The starting design was a 118-residue nanobody directed against a HigB family toxin, part of a type II toxin-antitoxin system from a Verrucomicrobiota bacterium.

Target sequence: MRIIKEKFLRDSAEQYPKAAKYLAAWVKTVRSAAWRNLTEVRAAYPSADMVQAASKKPVIVFNVCGNTYRLIVAMHFNRQTAYTLRFLTHAEYTKDTWKDEL

Starting nanobody: QVQLVETGGGLVQAGGSLRLSCATSGFTLSNSDDGWYRQAPGKERELVASIYDGVPPLYADSVKGRFTISRDNAKNTISLEMNSLKPDDTAVYYCNIIDIANNLTDNWGQGTQVTVSS

This is the structural model for those sequences.
């Protein structure tokens, strides 16, 4: 799949070095994948969860370094494209303010 | 306001070529994931090709090697060069822009008819 705003992940890894190894592996996995639905995503990432933002648009939440961070991605399966939206600490994620922005 | 206008459609014989153009206004293309879709009668709209700066273009398997998507940021145009056309390519072709900076907002053109005769 294509990853749009891949630079955002590199910037996130610089800001949160603990996540760098996971994010590099995530990019590699997604670039080689041809996922058609959430079930196929969950085959690779069992804890991935689909959440609806305030806009009603669905996003997929990935757990990074256990529960330390969350990666928020819009996956358009019909375009074979992943749009990287947010990279959050656990504290930022649980405030839910990011949902109002999306 | 964002406006998308497709041109270059028409009637062509099988094996022929067409070049579709999408003129954009009210928007800066450098911040978008741009695409061409098509819809044949009685079928769902399908992705043909998409382009984003710094990422290899994506093509539907049915058009790989025959179609080329391009973008000219200075002219605010998105183009689809279609070669070796087949009757199965007959459809209405739509330009689409996803505005990444504006919460992935979809923008669509009105479409242009492409008809490929055998």

Residues are numbered sequentially along each chain, without an antibody numbering scheme. All structures and all changes in binding described here were computed, and none was checked by measurement.

The nanobody sat against several target strands and a short helix bearing R79. Its CDR1 residue D33 formed salt bridges with target R2 and R79, hydrogen-bonded to Y83 and touched I4. Binder Y37, L47, N96 and I98 also gathered around R79. In CDR2, S50, V55 and L58 met target R2, while Y52 rested on I4. In CDR3, I98, I100 and L104 lay against target Y83, I100 reached K5, and the backbone at N103 and L104 hydrogen-bonded to target K57. This design served as the first lead, and each variant was compared with the current lead.

## Variant 1: D106E

With D106E in CDR3, predicted affinity increased. The aspartate had made no steady contact with the target, and the glutamate only grazed target H76. An extra methylene lets the same charge reach farther, which may suit this basic surface, but so faint a contact did not fully explain the gain. The variant became the current lead.

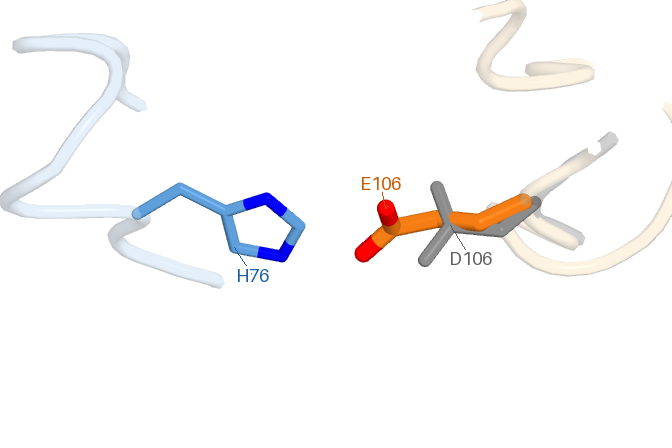
D106E near target H76, with the old side chain in gray, the new one in orange and target residues in blue. Each close-up shows one of several predicted models, with close polar atoms joined by dashes; the text follows the consensus of the predictions, so the two can differ.

## Variant 2: I98E and N103F

The CDR3 mutations I98E and N103F made the nanobody much less likely to bind, by the model. Binder I98 had lain against target R79 and Y83, while N103 had touched L102 and made a backbone hydrogen bond to K57. The variant could not be placed reliably on the target. Burying a carboxylate in place of isoleucine could be costly, but the phenylalanine might equally have been responsible. Both were dropped.

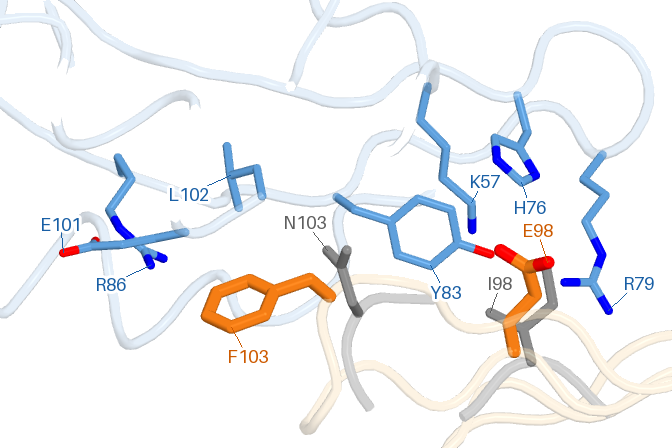
I98E and N103F, shown with target residues including K57, R79, Y83 and L102.

## Variant 3: D33G

D33G, in CDR1, was predicted to destabilize the complex severely. Glycine removed the carboxylate that had linked target R2, R79 and Y83, and no dependable binding geometry remained. Since this was the only mutation, it pointed to binder D33 as an anchor of the interface. The aspartate stayed.

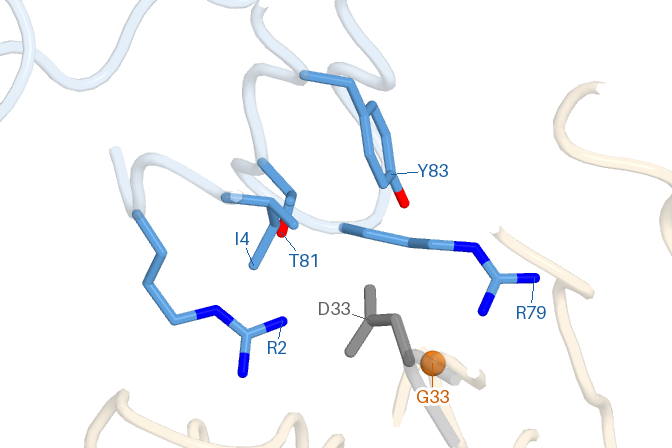
D33G among target R2, I4, R79, T81 and Y83.

## Variant 4: I51T and I98F

When I51T and I98F were combined, the modelled interaction got weaker. Binder I51 had only brushed target R2, and threonine made no lasting contact. F98 retained the contacts with target R79 and Y83 and added H76, while binder E106 gained a salt bridge with R79. However, binder D33 lost touch with target I4, N103 lost its backbone bond to K57, and L104 left Y83. The larger ring may have displaced CDR3, although I51T was not tested separately. Neither mutation was kept.

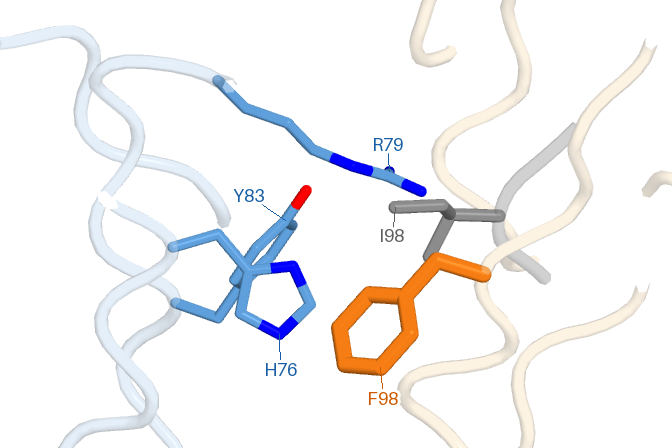
I98F beside target H76, R79 and Y83.

## Variant 5: I100S and E106I

Predicted affinity fell sharply with I100S and E106I. In the current lead, binder I100 rested on target Y83 and E106 skimmed H76, but the variant's position on the target was uncertain. Serine offered little nonpolar surface to the tyrosine, and isoleucine removed a negative charge near a basic patch. Either could have mattered, and both were discarded.

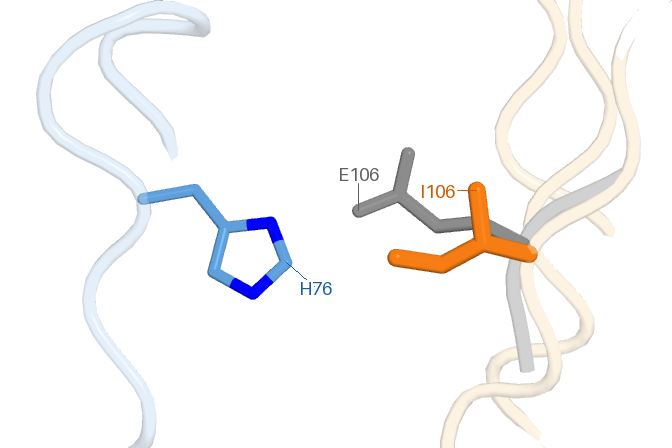
E106I near target H76, with the variant laid onto the earlier design's pose.

## Variant 6: D33E

The mutation D33E left the nanobody far less likely to bind, by the model. Glutamate preserved the charge, yet no reliable arrangement replaced the aspartate's network with target R2, R79 and Y83. This site probably demanded a carboxylate at a particular distance from the backbone. The same lengthening that had helped at peripheral position 106 was rejected at the center.

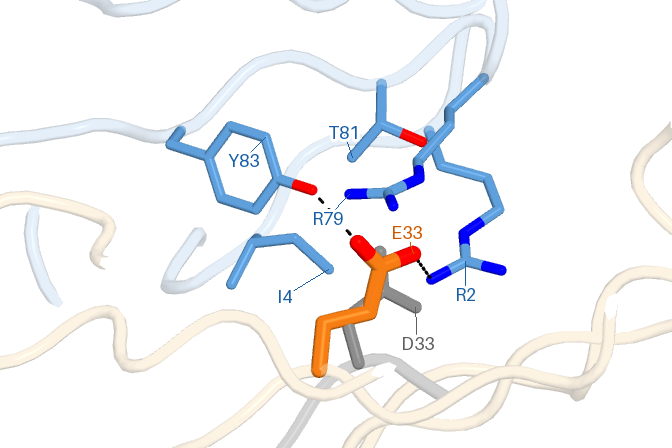
D33E with target R2, I4, R79, T81 and Y83.

## Variant 7: L58N and I100V

Together, L58N and I100V were predicted to stabilize the complex. Binder N58 stayed against target R2, as leucine had, and its amide added a hydrogen bond to the backbone of R79. V100 touched target I4 and K5 as well as Y83, although binder D33 lost its contact with I4. The new polar bond and a snugger fit of the smaller side chain were both plausible contributors. The pair was carried forward in the new lead.

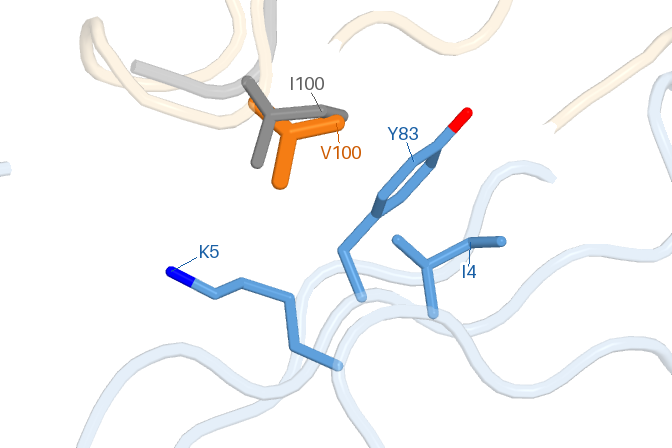
I100V against target I4, K5 and Y83.

## Variant 8: S50Y

With S50Y in CDR2, the modelled interaction became much weaker. Serine had hydrogen-bonded to target R2. Tyrosine instead leaned on that arginine and bonded to the backbone of target R79, while binder V55 lost contact with R2. The ring may have crowded an arginine that the small hydroxyl side chain had helped to position. Serine was retained.

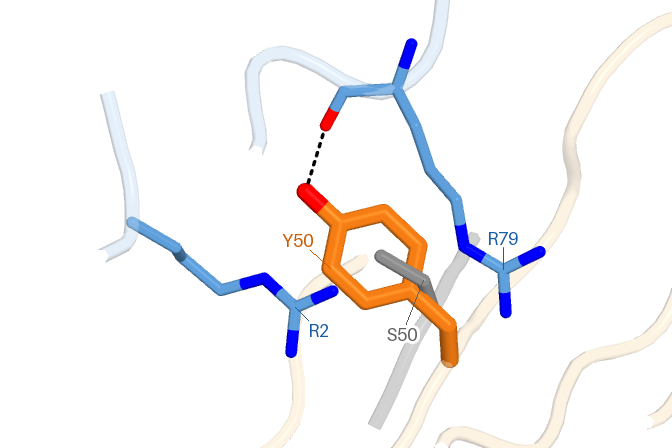
S50Y next to target R2 and R79.

## Variant 9: L29F and N31D

L29F and N31D, both in CDR1, made the nanobody more likely to bind, by the model. Neither original residue had engaged the target steadily, and F29 did not either. D31, however, formed a salt bridge with target K5. Turning an amide into a similarly sized carboxylate near a lysine was the likelier explanation, though an indirect effect of F29 on the loop could not be excluded. Both joined the current lead.

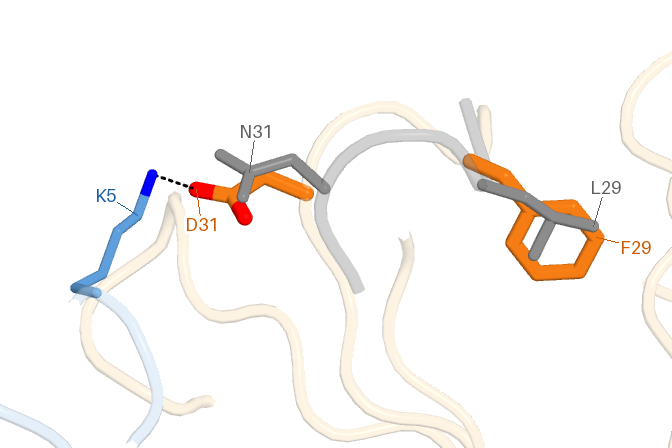
L29F and N31D, shown with target K5.

## Variant 10: Y52A

Y52A caused a large decrease in predicted affinity. The binder's tyrosine had covered target I4, whereas alanine made only glancing contact with R2 and I4. Binder V55 picked up I4 and N103 bonded to the backbone of target E101, but L104 lost contact with K57. The broad ring apparently supplied nonpolar coverage that a methyl group could not, and Y52 stayed.

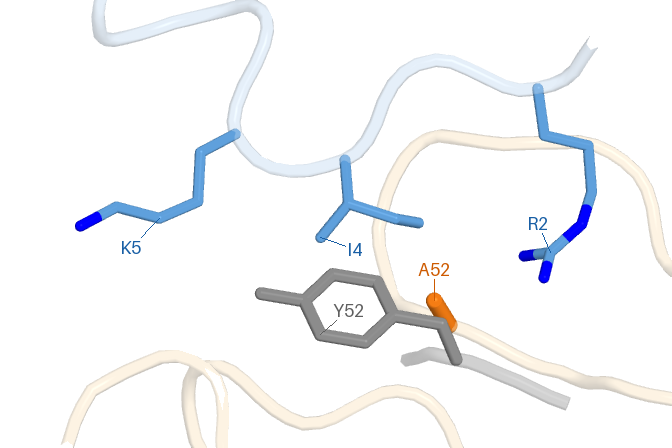
Y52A near target R2, I4 and K5.

## Variant 11: D34W and E106Y

The pair D34W and E106Y was predicted to destabilize the complex greatly. Binder D34 had lightly touched target R79, and E106 had done the same at H76. With both replaced, the model found no convincing placement. Those sparse contacts explained little, but the combined loss of negative charge and gain in bulk may have suited this basic surface poorly. The lead was unchanged.

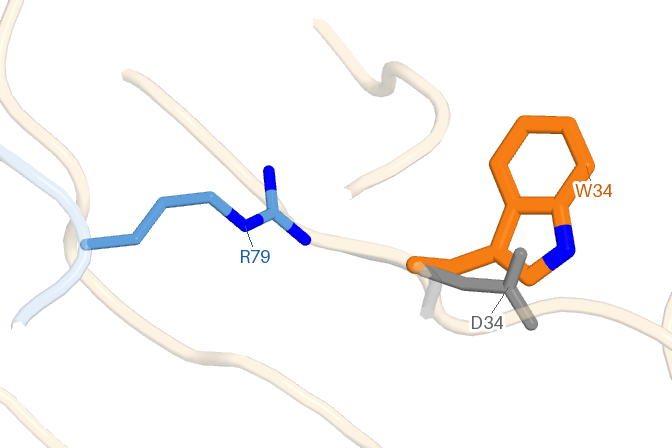
D34W near target R79, with the variant superimposed on the earlier design's pose.

## Variant 12: S50Y and N58L

Combining S50Y with N58L made binding much less likely, by the model. These mutations removed the serine that bonded to target R2 and the asparagine that bonded to the backbone of R79, and the docking geometry became unreliable. S50Y had already been strongly unfavorable alone, so the result said little about the return to leucine. Neither was adopted.

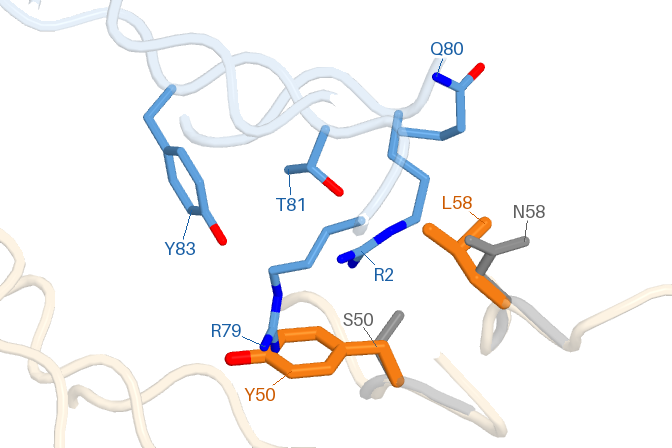
S50Y and N58L laid onto the earlier design's pose, with target R2, R79, Q80, T81 and Y83.

## Variant 13: V55E

V55E, in CDR2, weakened the modelled interaction. Valine had rested against target R2, but glutamate formed no salt bridge with it and merely brushed I3. Binder Y37 and E106 gained hydrogen bonds to target N78 and H76, respectively, while V100 lost I4. A nearby arginine thus did not guarantee a charge pair, and the valine's nonpolar contact seemed more useful. V55 was kept.

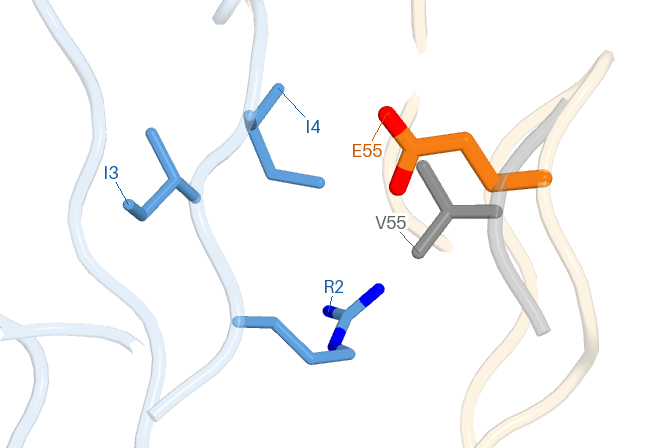
V55E beside target R2, I3 and I4.

## Variant 14: I98L and N103Q

With I98L and N103Q, predicted affinity decreased steeply. Binder L98 still met target R79 and Y83. Q103 touched target S55 and L102, but the backbone bond to K57 was gone. Elsewhere, binder V55 gained target I4 as V100 lost it, and E106 paired with R79. These seemingly conservative mutations may have shifted CDR3, though their effects could not be separated. Both were set aside.

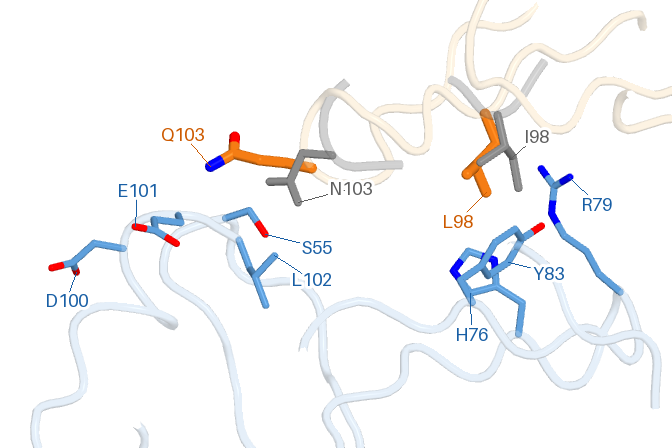
I98L and N103Q with target residues including S55, R79, Y83 and L102.

## Variant 15: V55F and P56L

V55F and P56L were predicted to make the complex far less stable. Binder F55 remained against target R2, while L56 lost the proline's faint contact with it. Binder D33 regained target I4 and N103 bonded to the backbone of E101, but S50 lost its hydrogen bond to R2 and L104 left K57. Added bulk or the loss of proline's rigidity may have reshaped CDR2. The current lead stood.

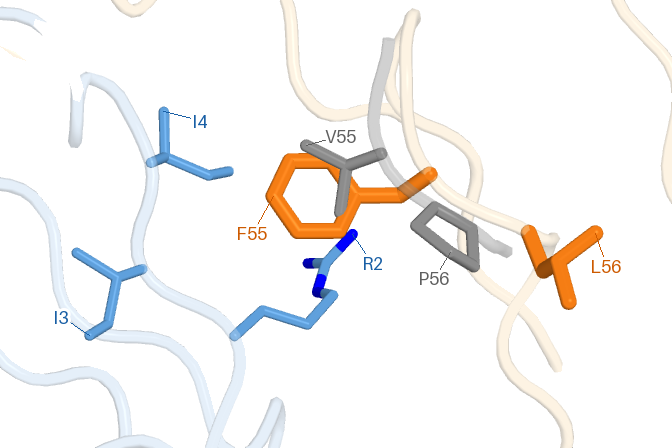
V55F and P56L near target R2, I3 and I4.

## Variant 16: I98L and N103D

The modelled interaction got far weaker with I98L and N103D. Binder L98 added target H76 to its contacts with R79 and Y83. D103 preserved the asparagine's contacts and formed a salt bridge with target R86, and E106 formed one with R79. Only the contact between binder L104 and target K57 was lost, so the contacts did not account for so large a decline. I98L was shared with variant 14, which made it a suspect, but it was never tested alone. The pair was dropped.

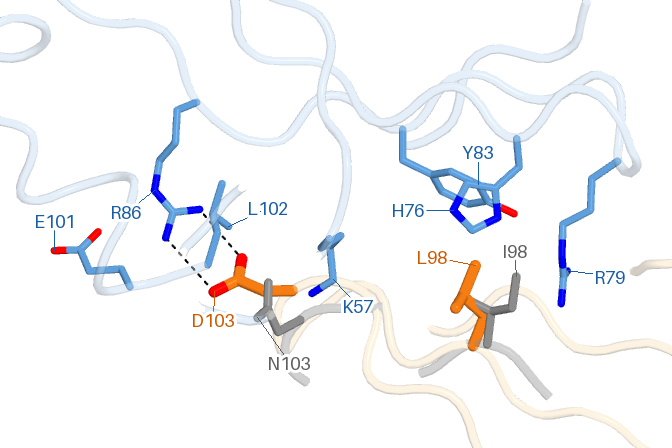
I98L and N103D with target residues including K57, H76, R79, Y83 and R86.

## Variant 17: D33Q and S50D

D33Q and S50D lowered predicted affinity substantially. Binder Q33 hydrogen-bonded to target T81 and Y83 and touched I4, but gave up the salt bridges with R2 and R79. D50 took over both, and binder P56 added a backbone bond to R2. Meanwhile, binder I98 lost target Y83 and L104 lost K57. As with the other mutations at position 33, the result suggested that the carboxylate's exact location mattered. Neither mutation was retained.

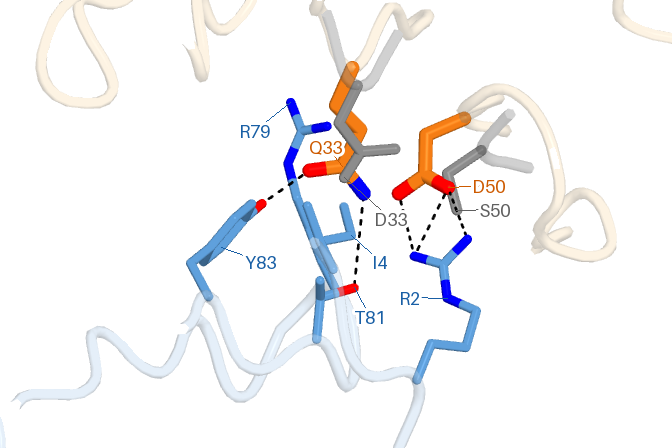
D33Q and S50D among target R2, I4, R79, T81 and Y83.

## The final design

The best design was variant 9, which carried L29F, N31D, L58N, I100V and D106E. By the model, it was much more likely to bind than the starting nanobody, and its interface was predicted with confidence.

Final nanobody: QVQLVETGGGLVQAGGSLRLSCATSGFTFSDSDDGWYRQAPGKERELVASIYDGVPPNYADSVKGRFTISRDNAKNTISLEMNSLKPDDTAVYYCNIIDVANNLTENWGQGTQVTVSS

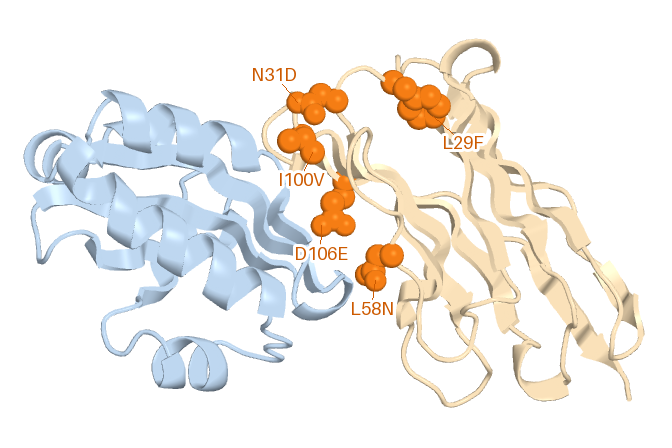
The whole final complex, with the target in pale blue, the binder in pale orange and side chains that differ from the start as orange spheres.

## What the target wants from a binder

The predictions favored an interface built around target R2, R79 and Y83, with binder D33 linking them. A small hydroxyl side chain at binder position 50 and valine at 55 suited R2. Binder Y37, L47 and N96 surrounded R79, although they were never varied. Target I4 and Y83 favored nonpolar cover, supplied by an aromatic ring at binder position 52 and compact branched side chains at 98 and 100.

Around this core, the predictions favored glutamate at binder position 106. They also supported an aspartate at 31 facing target K5 and an asparagine at 58 reaching the backbone of R79, though each arrived with a second mutation.

The changes to avoid, by the model, were replacing D33, even with glutamate, enlarging S50, shrinking Y52 and placing a negative charge at 55. Every variant that altered I98 or N103 also fared worse, always with another mutation present. New salt bridges appeared in several variants predicted to bind more weakly, so added charge pairs looked useful only when the central contacts and the fit of CDR3 were preserved.